Biochemist: The target is a nucleotidyltransferase domain protein from Methanoregulaceae.

Target sequence: MVKREVLKIVNFLEDRLKEHGLHNARLIVFGSHATGQAHKGSDIDIAIVSDEFEGKDIFERAKMTQDAEILTVRTYRVPLDIVTLSTREYREGKSAIVEYVKEGAVIPSRSPPRSSPSSI

Starting nanobody: QVQLVESGGGSVQAGGSLRLSCAASGNTSRLTNMGWFRQGPGKEREGVASIYLRFGLTYYTDSVKGRFTISQDNAKNTIYLQMNSLKPEDTAMYFCAGRARVLLEGTLGDPFFYWGRGTQVTVSS

This is the structural model for those sequences.
């Protein structure tokens, strides 16, 4: 169960991602904040899953998310650990870390996906 | 503040193998990702393989999947690129890259991205 303060931070991050051009992303909290084992000062581990990452390496993806990450860290004074996955990598990945992300807490989008009403 | 030094480049015939190394030094705790880029003659620099250092999650460009493997040795602050079944089109200068974490209080002028000087890989037919 994700605490209310973590949910607020992740919703803020989602809004900043949309403002900076990443419109169709799912955010998943994993690690200690998802299992309830977080201590004060723990990083928030977040996976950003989006079709918009397809065909891009993780440095290109970092440039797509970096401004939103900076704004969130500056506003809430909390360290974030971000991984980025395409939807295909999330769905089809077999590594232990992808399975760990799949066990995380999916944060509901506060807006429907743009231009793709049939997406699941 | 972070220095990246590549090694292991060289010449090899098509079908051969090489292993690249990239040692990070300095304030390496700031790095979240490391990876390999390459630039061939007359081509733009492209990402080849990368890794999230804490999580071990990897990425590969399609043209190297199944042939190249990125790995890390955390004790040595080093990543590797094992390159098998090399082709002439793999000929390029290979660069190590690192990405720094977003800090709570940024140091003025610190870069988010660090680059090595590169190591040449040449694959002859």
């Amino acid at each position: 169960m994700v605490k209310r303060e973590v949910l607020k931070i992740v919703n803020f991050l989602e809004d900043r991602l949309k403002e900076h051009g990443l419109h169709n992303a799912r955010l998943i909290v994993f690690g200690s904040h998802a299992t309830g084992q977080a201590h004060k000062g723990s990083d928030i581990d977040i996976a950003i899953v989006s079709d918009e990452f397809e065909g891009k390496d993780i440095f290109e993806r970092a440039k797509m998310t970096q401004d939103a990450e900076i704004l969130t860290v500056r506003t809430y004074r909390v360290p974030l650990d971000i991984v980025t996955l395409s939807t295909r990598e999330y769905r089809e990945g077999k590594s232990a870390i992808v399975e760990y992300v799949k066990e995380g807490a999916v944060i509901p989008s506060r807006s429907p996906p743009r231009s793709s009403p049939s997406s699941i | 503040q972070v220095q990246l030094v590549e090694s292991g480049g060289g010449s090899v015939q098509a079908g051969g193998s090489l292993r690249l190394s990239c040692a990070a030094s300095g304030n390496t705790s700031r790095l979240t990702n490391m990876g390999w880029f390459r630039q061939g003659p007359g081509k733009e620099r492209e990402g080849v393989a990368s890794i999230y250092l804490r999580f071990g999650l990897t990425y590969y460009t399609d043209s190297v999947k199944g042939r190249f493997t990125i790995s890390q040795d955390n004790a040595k602050n080093t990543i590797y690129l094992q390159m098998n079944s090399l082709k002439p089109e793999d000929t390029a200068m290979y660069f190590c890259a690192g990405r720094a974490r977003v800090l709570l209080e940024g140091t003025l002028g610190d870069p988010f991205f660090y680059w090595g000087r590169g190591t040449q890989v040449t694959v002859s037919s």

Structural biologist: Every structure here is computed, and each verdict on binding comes from assessing those predicted interfaces rather than from measurement.

Biochemist: Numbering sequentially along each chain, the first replacement is p.Ser50Ile, in the binder's CDR2. The serine rests against target Ile58 and Phe59. Is the variant predicted to strengthen or weaken binding?

Structural biologist: Predicted to weaken it. Isoleucine keeps Ile58 but loses Phe59, and binder Arg101 loses its salt bridge to target Asp81. The branched side chain may be too bulky here.

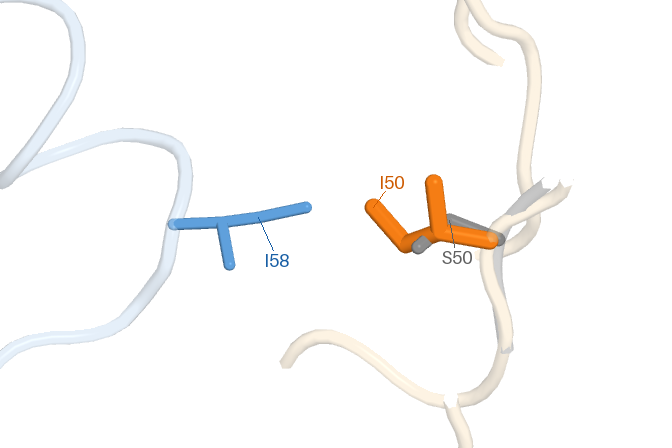
Replacement p.Ser50Ile near target Ile58, with the old binder laid onto the new pose; the old side chain is gray, the new orange and target residues blue. Here and below, any dashes link polar atoms that lie close in one sampled model; the description keeps to bonds found in a majority of the models.

Biochemist: Could p.Ser50Arg, at that same spot, give a tighter hold?

Structural biologist: No, a looser hold is predicted. Arginine also keeps only Ile58, suggesting that a small residue fits best against this hydrophobic pair. Ser50 stays.

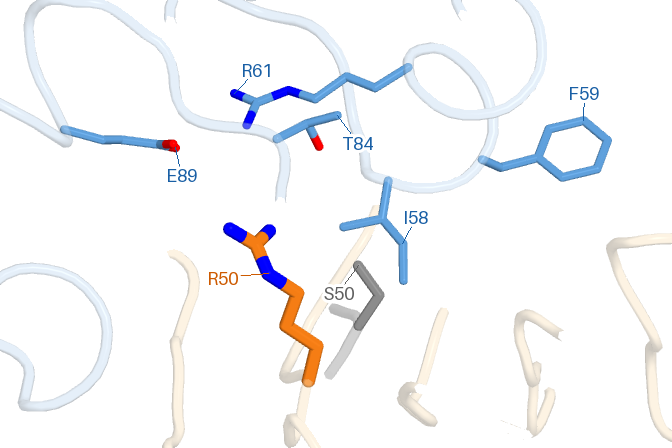
Replacement p.Ser50Arg with target Ile58, Phe59 and Arg61.

Biochemist: Gly35, in CDR1, just grazes target Phe59. What happens to binding with p.Gly35Arg?

Structural biologist: It likely drops sharply. The complex cannot be placed with confidence, so there are no reliable contacts to read. A long, charged side chain may simply have no room.

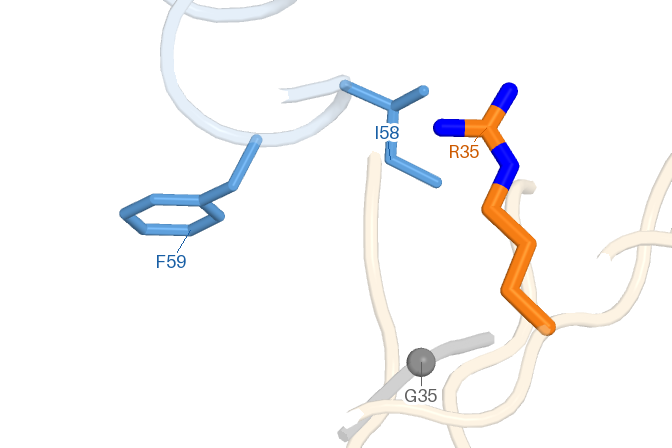
Replacement p.Gly35Arg with target Ile58 and Phe59.

Biochemist: Val102, in CDR3, lies against target Glu69, Ile70 and Val73. Should p.Val102Thr strengthen or weaken binding?

Structural biologist: It is predicted to weaken it. Threonine keeps those contacts and hydrogen-bonds to Glu69, but binder Arg101 loses its bridge to target Asp81. A hydroxyl may suit this largely nonpolar helix face less than a methyl does.

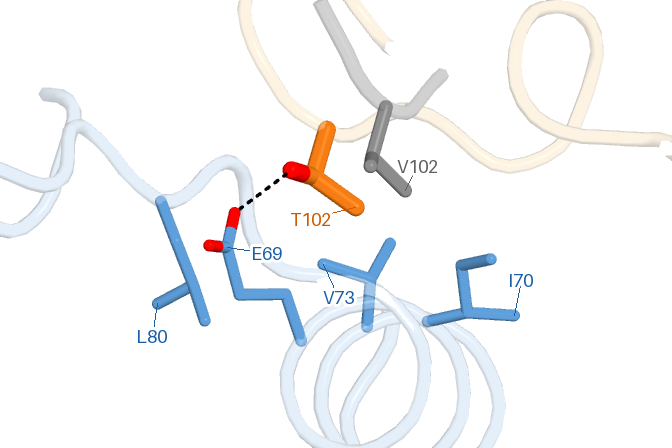
Replacement p.Val102Thr with target Glu69, Ile70 and Val73.

Biochemist: Phe113, also in CDR3, touches target Phe59 and Lys63. Could p.Phe113Ile tighten the hold?

Structural biologist: Yes, the modelled hold is tighter, making this the best design so far. Isoleucine retains only Phe59, and contacts with target Asp45 and Asp57 disappear elsewhere. The smaller side chain may fit more comfortably, but the contacts don't explain the gain.

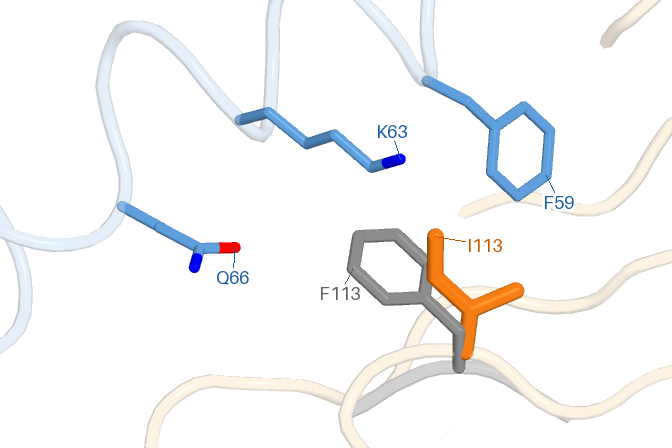
Replacement p.Phe113Ile with target Phe59, Lys63 and Gln66.

Biochemist: Next is p.Leu57Ile/p.Arg99Ile/p.Val102Met/p.Phe112Met. On the target, the leucine touches Ile97, the valine its helix patch and the phenylalanine Gln66. The arginine meets Phe59 and Ala62 and pairs with Glu69. What happens to binding?

Structural biologist: It likely falls a long way. The pose shifts, binder Ile99 cannot form the salt bridge, Met102 only brushes target Val73, and binder Tyr52 loses a hydrogen bond to target Thr84. No single replacement can be blamed.

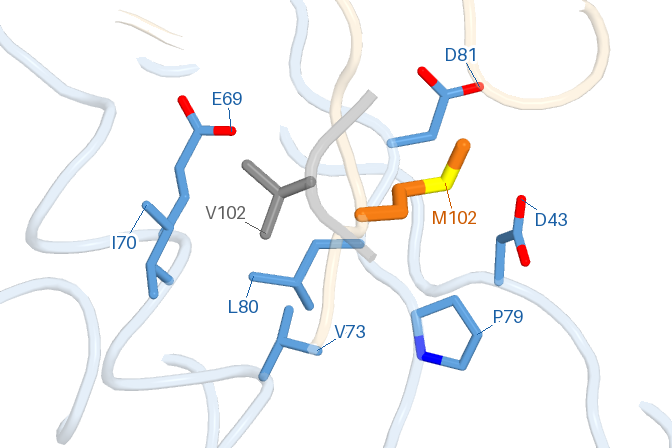
Replacement p.Val102Met with target Glu69, Ile70 and Val73.

Biochemist: Take p.Leu57Trp/p.Leu104Arg/p.Gly106Arg/p.Ile113Leu. Beforehand, these residues respectively touch target Ile97, lean on Arg77, skim Arg74 and contact Phe59. Stronger or weaker?

Structural biologist: Weaker, by prediction. Binder Trp57 spreads onto target Leu85, Glu89 and Ser95, and binder Leu113 keeps its contact, but neither new arginine really engages. Repulsion from target Arg74 and Arg77 is plausible, though this round doesn't isolate it.

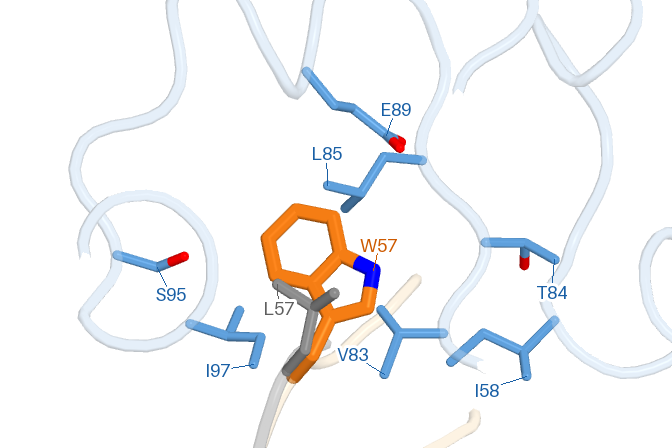
Replacement p.Leu57Trp with target Leu85, Glu89, Ser95 and Ile97.

Biochemist: Back to the valine on target Glu69, Ile70 and Val73. Could p.Val102Leu hold more tightly?

Structural biologist: No, the computed hold is looser. Leucine loses Val73. Taken with threonine and methionine, that suggests the site prefers a side chain both compact and nonpolar.

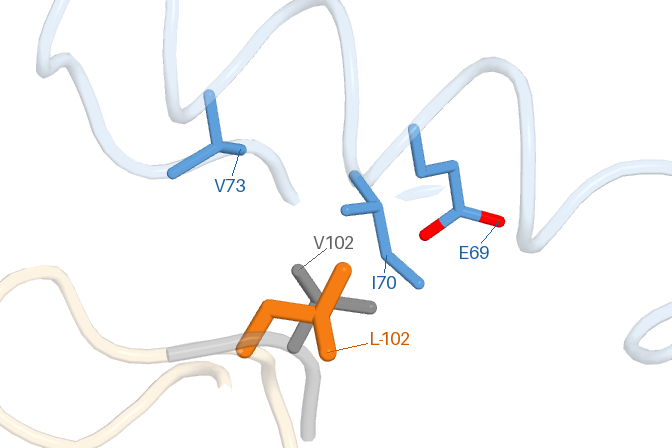
Replacement p.Val102Leu with target Glu69, Ile70 and Val73.

Biochemist: Gly106, in CDR3, hardly reaches target Arg74. What does p.Gly106Thr do to binding?

Structural biologist: It likely goes up, and this becomes the best design so far. Threonine settles against target Ile70. Binder Leu108 gains contact with target Asp67 and Leu71, and binder Arg99 hydrogen-bonds to target Gln66. A short, branched residue may steady the loop along this helix.

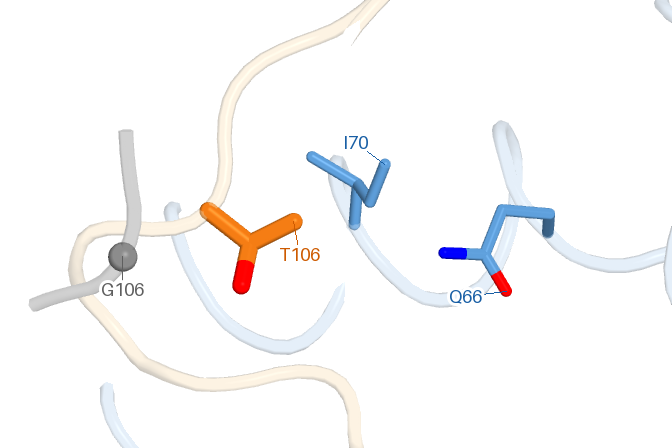
Replacement p.Gly106Thr with target Gln66 and Ile70.

Biochemist: Now p.Asn33Ile/p.Ile51Thr/p.Arg101Lys/p.Leu104Ile. The asparagine, in CDR1, contacts target Ile58, which the isoleucine scarcely reaches. The arginine bridges target Asp43 and Asp81, and the leucine meets target Arg77. Is binding strengthened or weakened?

Structural biologist: Predicted to be strengthened, so all four enter the best design so far. Binder Ile33 covers target Ile58 and Phe59, and binder Ile104 adds target Pro79. Lys101 preserves the salt bridges, while Thr51 stays peripheral. Extra hydrophobic packing with the charge retained could explain it, but the credit is shared.

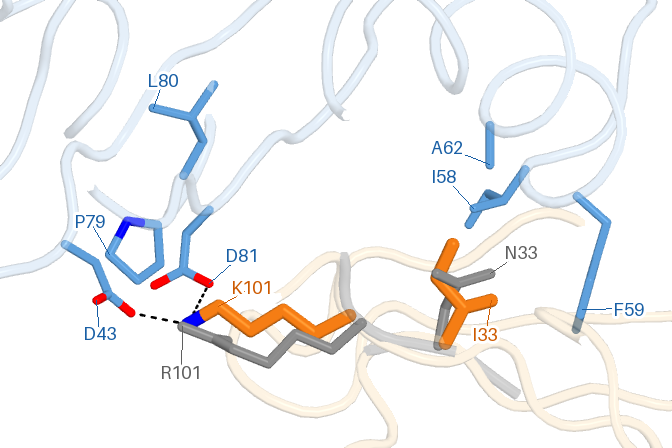
Replacements p.Arg101Lys and p.Asn33Ile with target Asp43, Asp81, Ile58 and Phe59.

Biochemist: Could p.Gly35Pro, at the glycine grazing target Phe59, give a tighter hold?

Structural biologist: No, a far looser one is predicted. Proline reaches target Ile58, but the pose moves: binder Ile33 loses target Phe59, and binder Ser50 loses both Ile58 and Phe59. Given the arginine result, close approach may depend on having no side chain here.

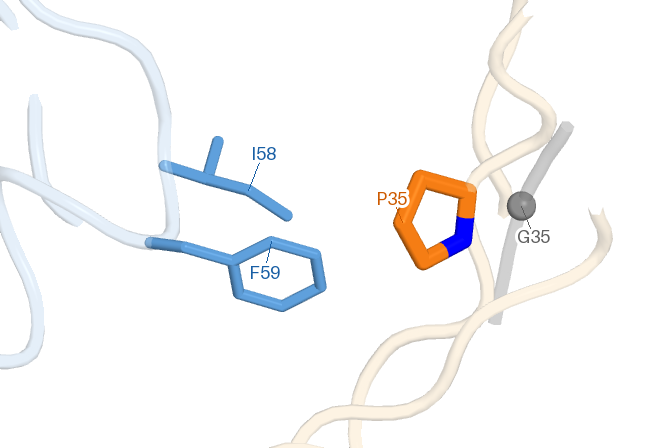
Replacement p.Gly35Pro with target Ile58 and Phe59, the old binder laid onto the new pose.

Biochemist: Arg99, in CDR3, lies on target Phe59 and Ala62, hydrogen-bonds to Gln66 and pairs with Glu69. What happens with p.Arg99Tyr?

Structural biologist: Binding likely stays put. Tyrosine gives up the salt bridge, keeps the other interactions and adds packing on target Lys63 and Gln66. Ring surface apparently offsets the lost charge. Arg99 is retained.

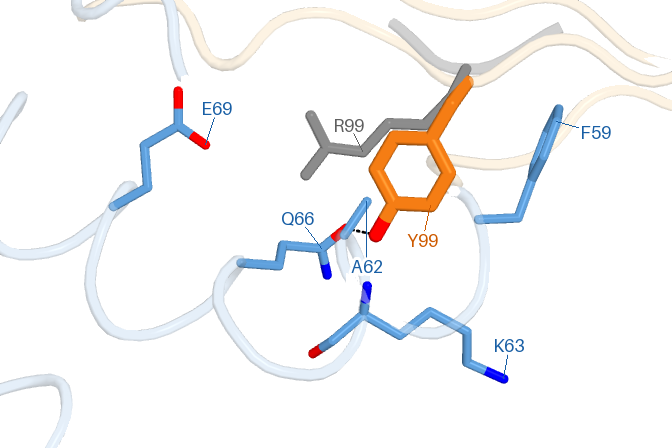
Replacement p.Arg99Tyr with target Phe59, Ala62, Lys63, Gln66 and Glu69.

Biochemist: Then p.Tyr52Val/p.Phe55Asn/p.Arg99Trp/p.Ile113Met. In CDR2, the tyrosine touches target Ile58 and Val83 and hydrogen-bonds to Thr84, while the phenylalanine covers target Phe30, Asp81, Val83 and Ile97. The arginine is as just described, and the isoleucine meets target Phe59. Stronger or weaker?

Structural biologist: Neither; predicted binding stays about the same, and the set isn't kept. Binder Val52 retains only target Ile58, and binder Asn55 only target Ile97. Trp99 packs much as tyrosine does, without the hydrogen bond, and Met113 still meets target Phe59. The contacts don't explain why those CDR2 losses cost so little.

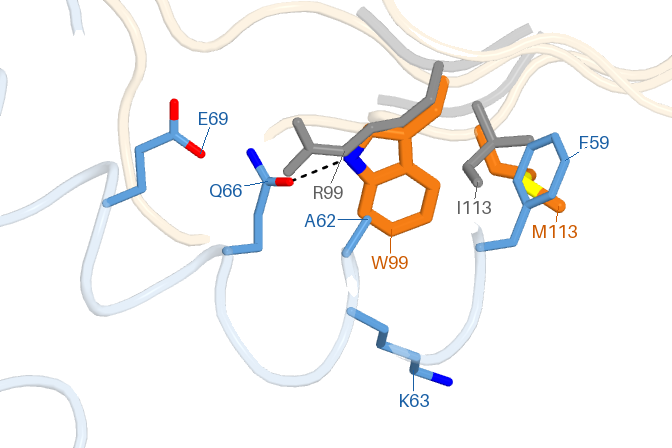
Replacements p.Arg99Trp and p.Ile113Met with target Phe59, Ala62, Lys63 and Gln66.

Biochemist: Leu108, in CDR3, sits against target Ile70. Could p.Leu108Ile tighten the hold?

Structural biologist: No, the predicted hold stays similar. Isoleucine makes the same contact, so branching seems unimportant here. Leucine remains.

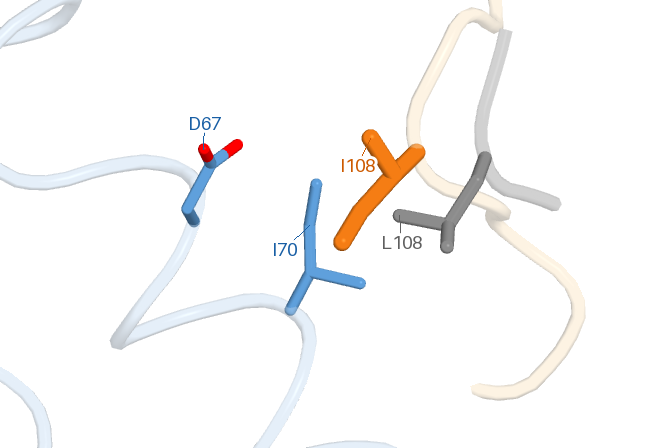
Replacement p.Leu108Ile with target Asp67 and Ile70.

Biochemist: Consider p.Thr58Ser/p.Tyr59Lys/p.Ala97Phe/p.Lys101Gln. The threonine brushes target Ile58, the tyrosine lies along target Lys56, Asp57 and Ile58, the alanine touches target Phe59, and the lysine bridges target Asp43 and Asp81. What happens to binding?

Structural biologist: It likely goes down steeply. Binder Ser58 makes no lasting contact. Binder Lys59 bonds to target Thr84 and Glu89 but sits near the like-charged Arg61. Binder Gln101 trades its salt bridges for hydrogen bonds to target Asp43 and the Leu80 backbone. Binder Phe97 moves onto target Ile58, while binder Ile33, Ser50 and Arg99 all lose target Phe59. Crowding and poorer charge matching may both contribute.

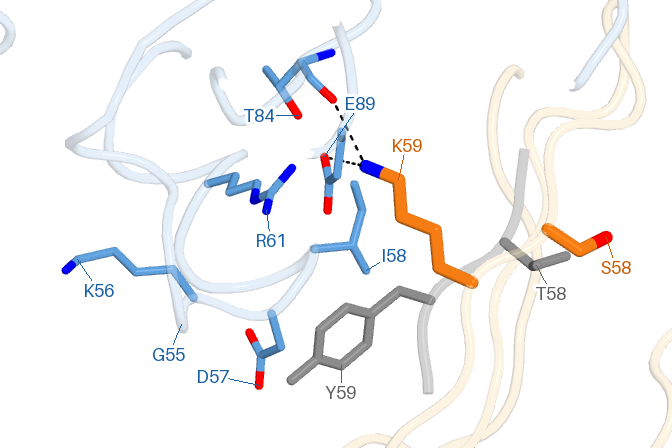
Replacements p.Tyr59Lys and p.Thr58Ser with target Ile58, Arg61, Thr84 and Glu89.

Biochemist: Which design is best overall?

Structural biologist: The one carrying p.Asn33Ile/p.Ile51Thr/p.Arg101Lys/p.Leu104Ile/p.Gly106Thr/p.Phe113Ile. It has a confidently modelled interface and is predicted to bind far better than the start.

Final sequence: QVQLVESGGGSVQAGGSLRLSCAASGNTSRLTIMGWFRQGPGKEREGVASTYLRFGLTYYTDSVKGRFTISQDNAKNTIYLQMNSLKPEDTAMYFCAGRAKVLIETTLGDPFIYWGRGTQVTVSS

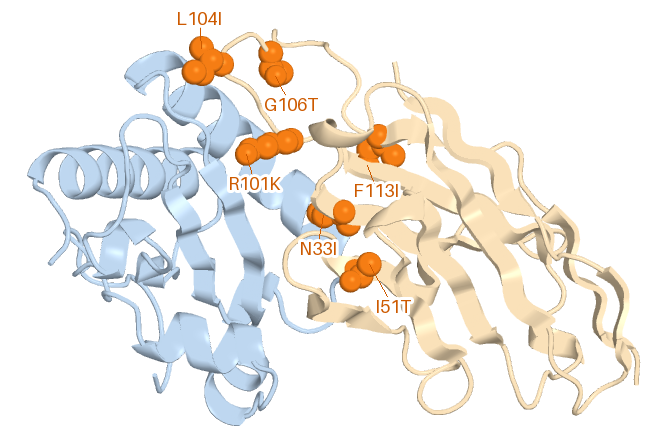
The whole final complex, with the target pale blue, the binder pale orange and side chains that differ from the start as orange spheres.

Biochemist: So what does this target want from a binder?

Structural biologist: The predictions favor a close fit around target Ile58 and Phe59, with hydrophobic side chains at binder positions 33 and 113 and small residues at 35, 50 and probably 97. Along the target helix bearing Ile70 and Val73, they favor valine at binder 102, threonine at 106 and leucine or isoleucine at 108. In the final model, Thr106 hydrogen-bonds to target Arg74 through its backbone. Binder 99 accepts arginine or a large aromatic.

The target's acidic Asp43, Asp45 and Asp81 are met by binder Arg54 and Lys101, so positive charge there looks worth keeping. Binder Tyr52 and Phe55 cover the strand around target Val83, though they may be replaceable.

The predictions argue against bulk at binder 35 or 50 and against a longer or more polar residue at 102. More tentatively, they disfavor positive charge near target Arg61, Arg74 and Arg77.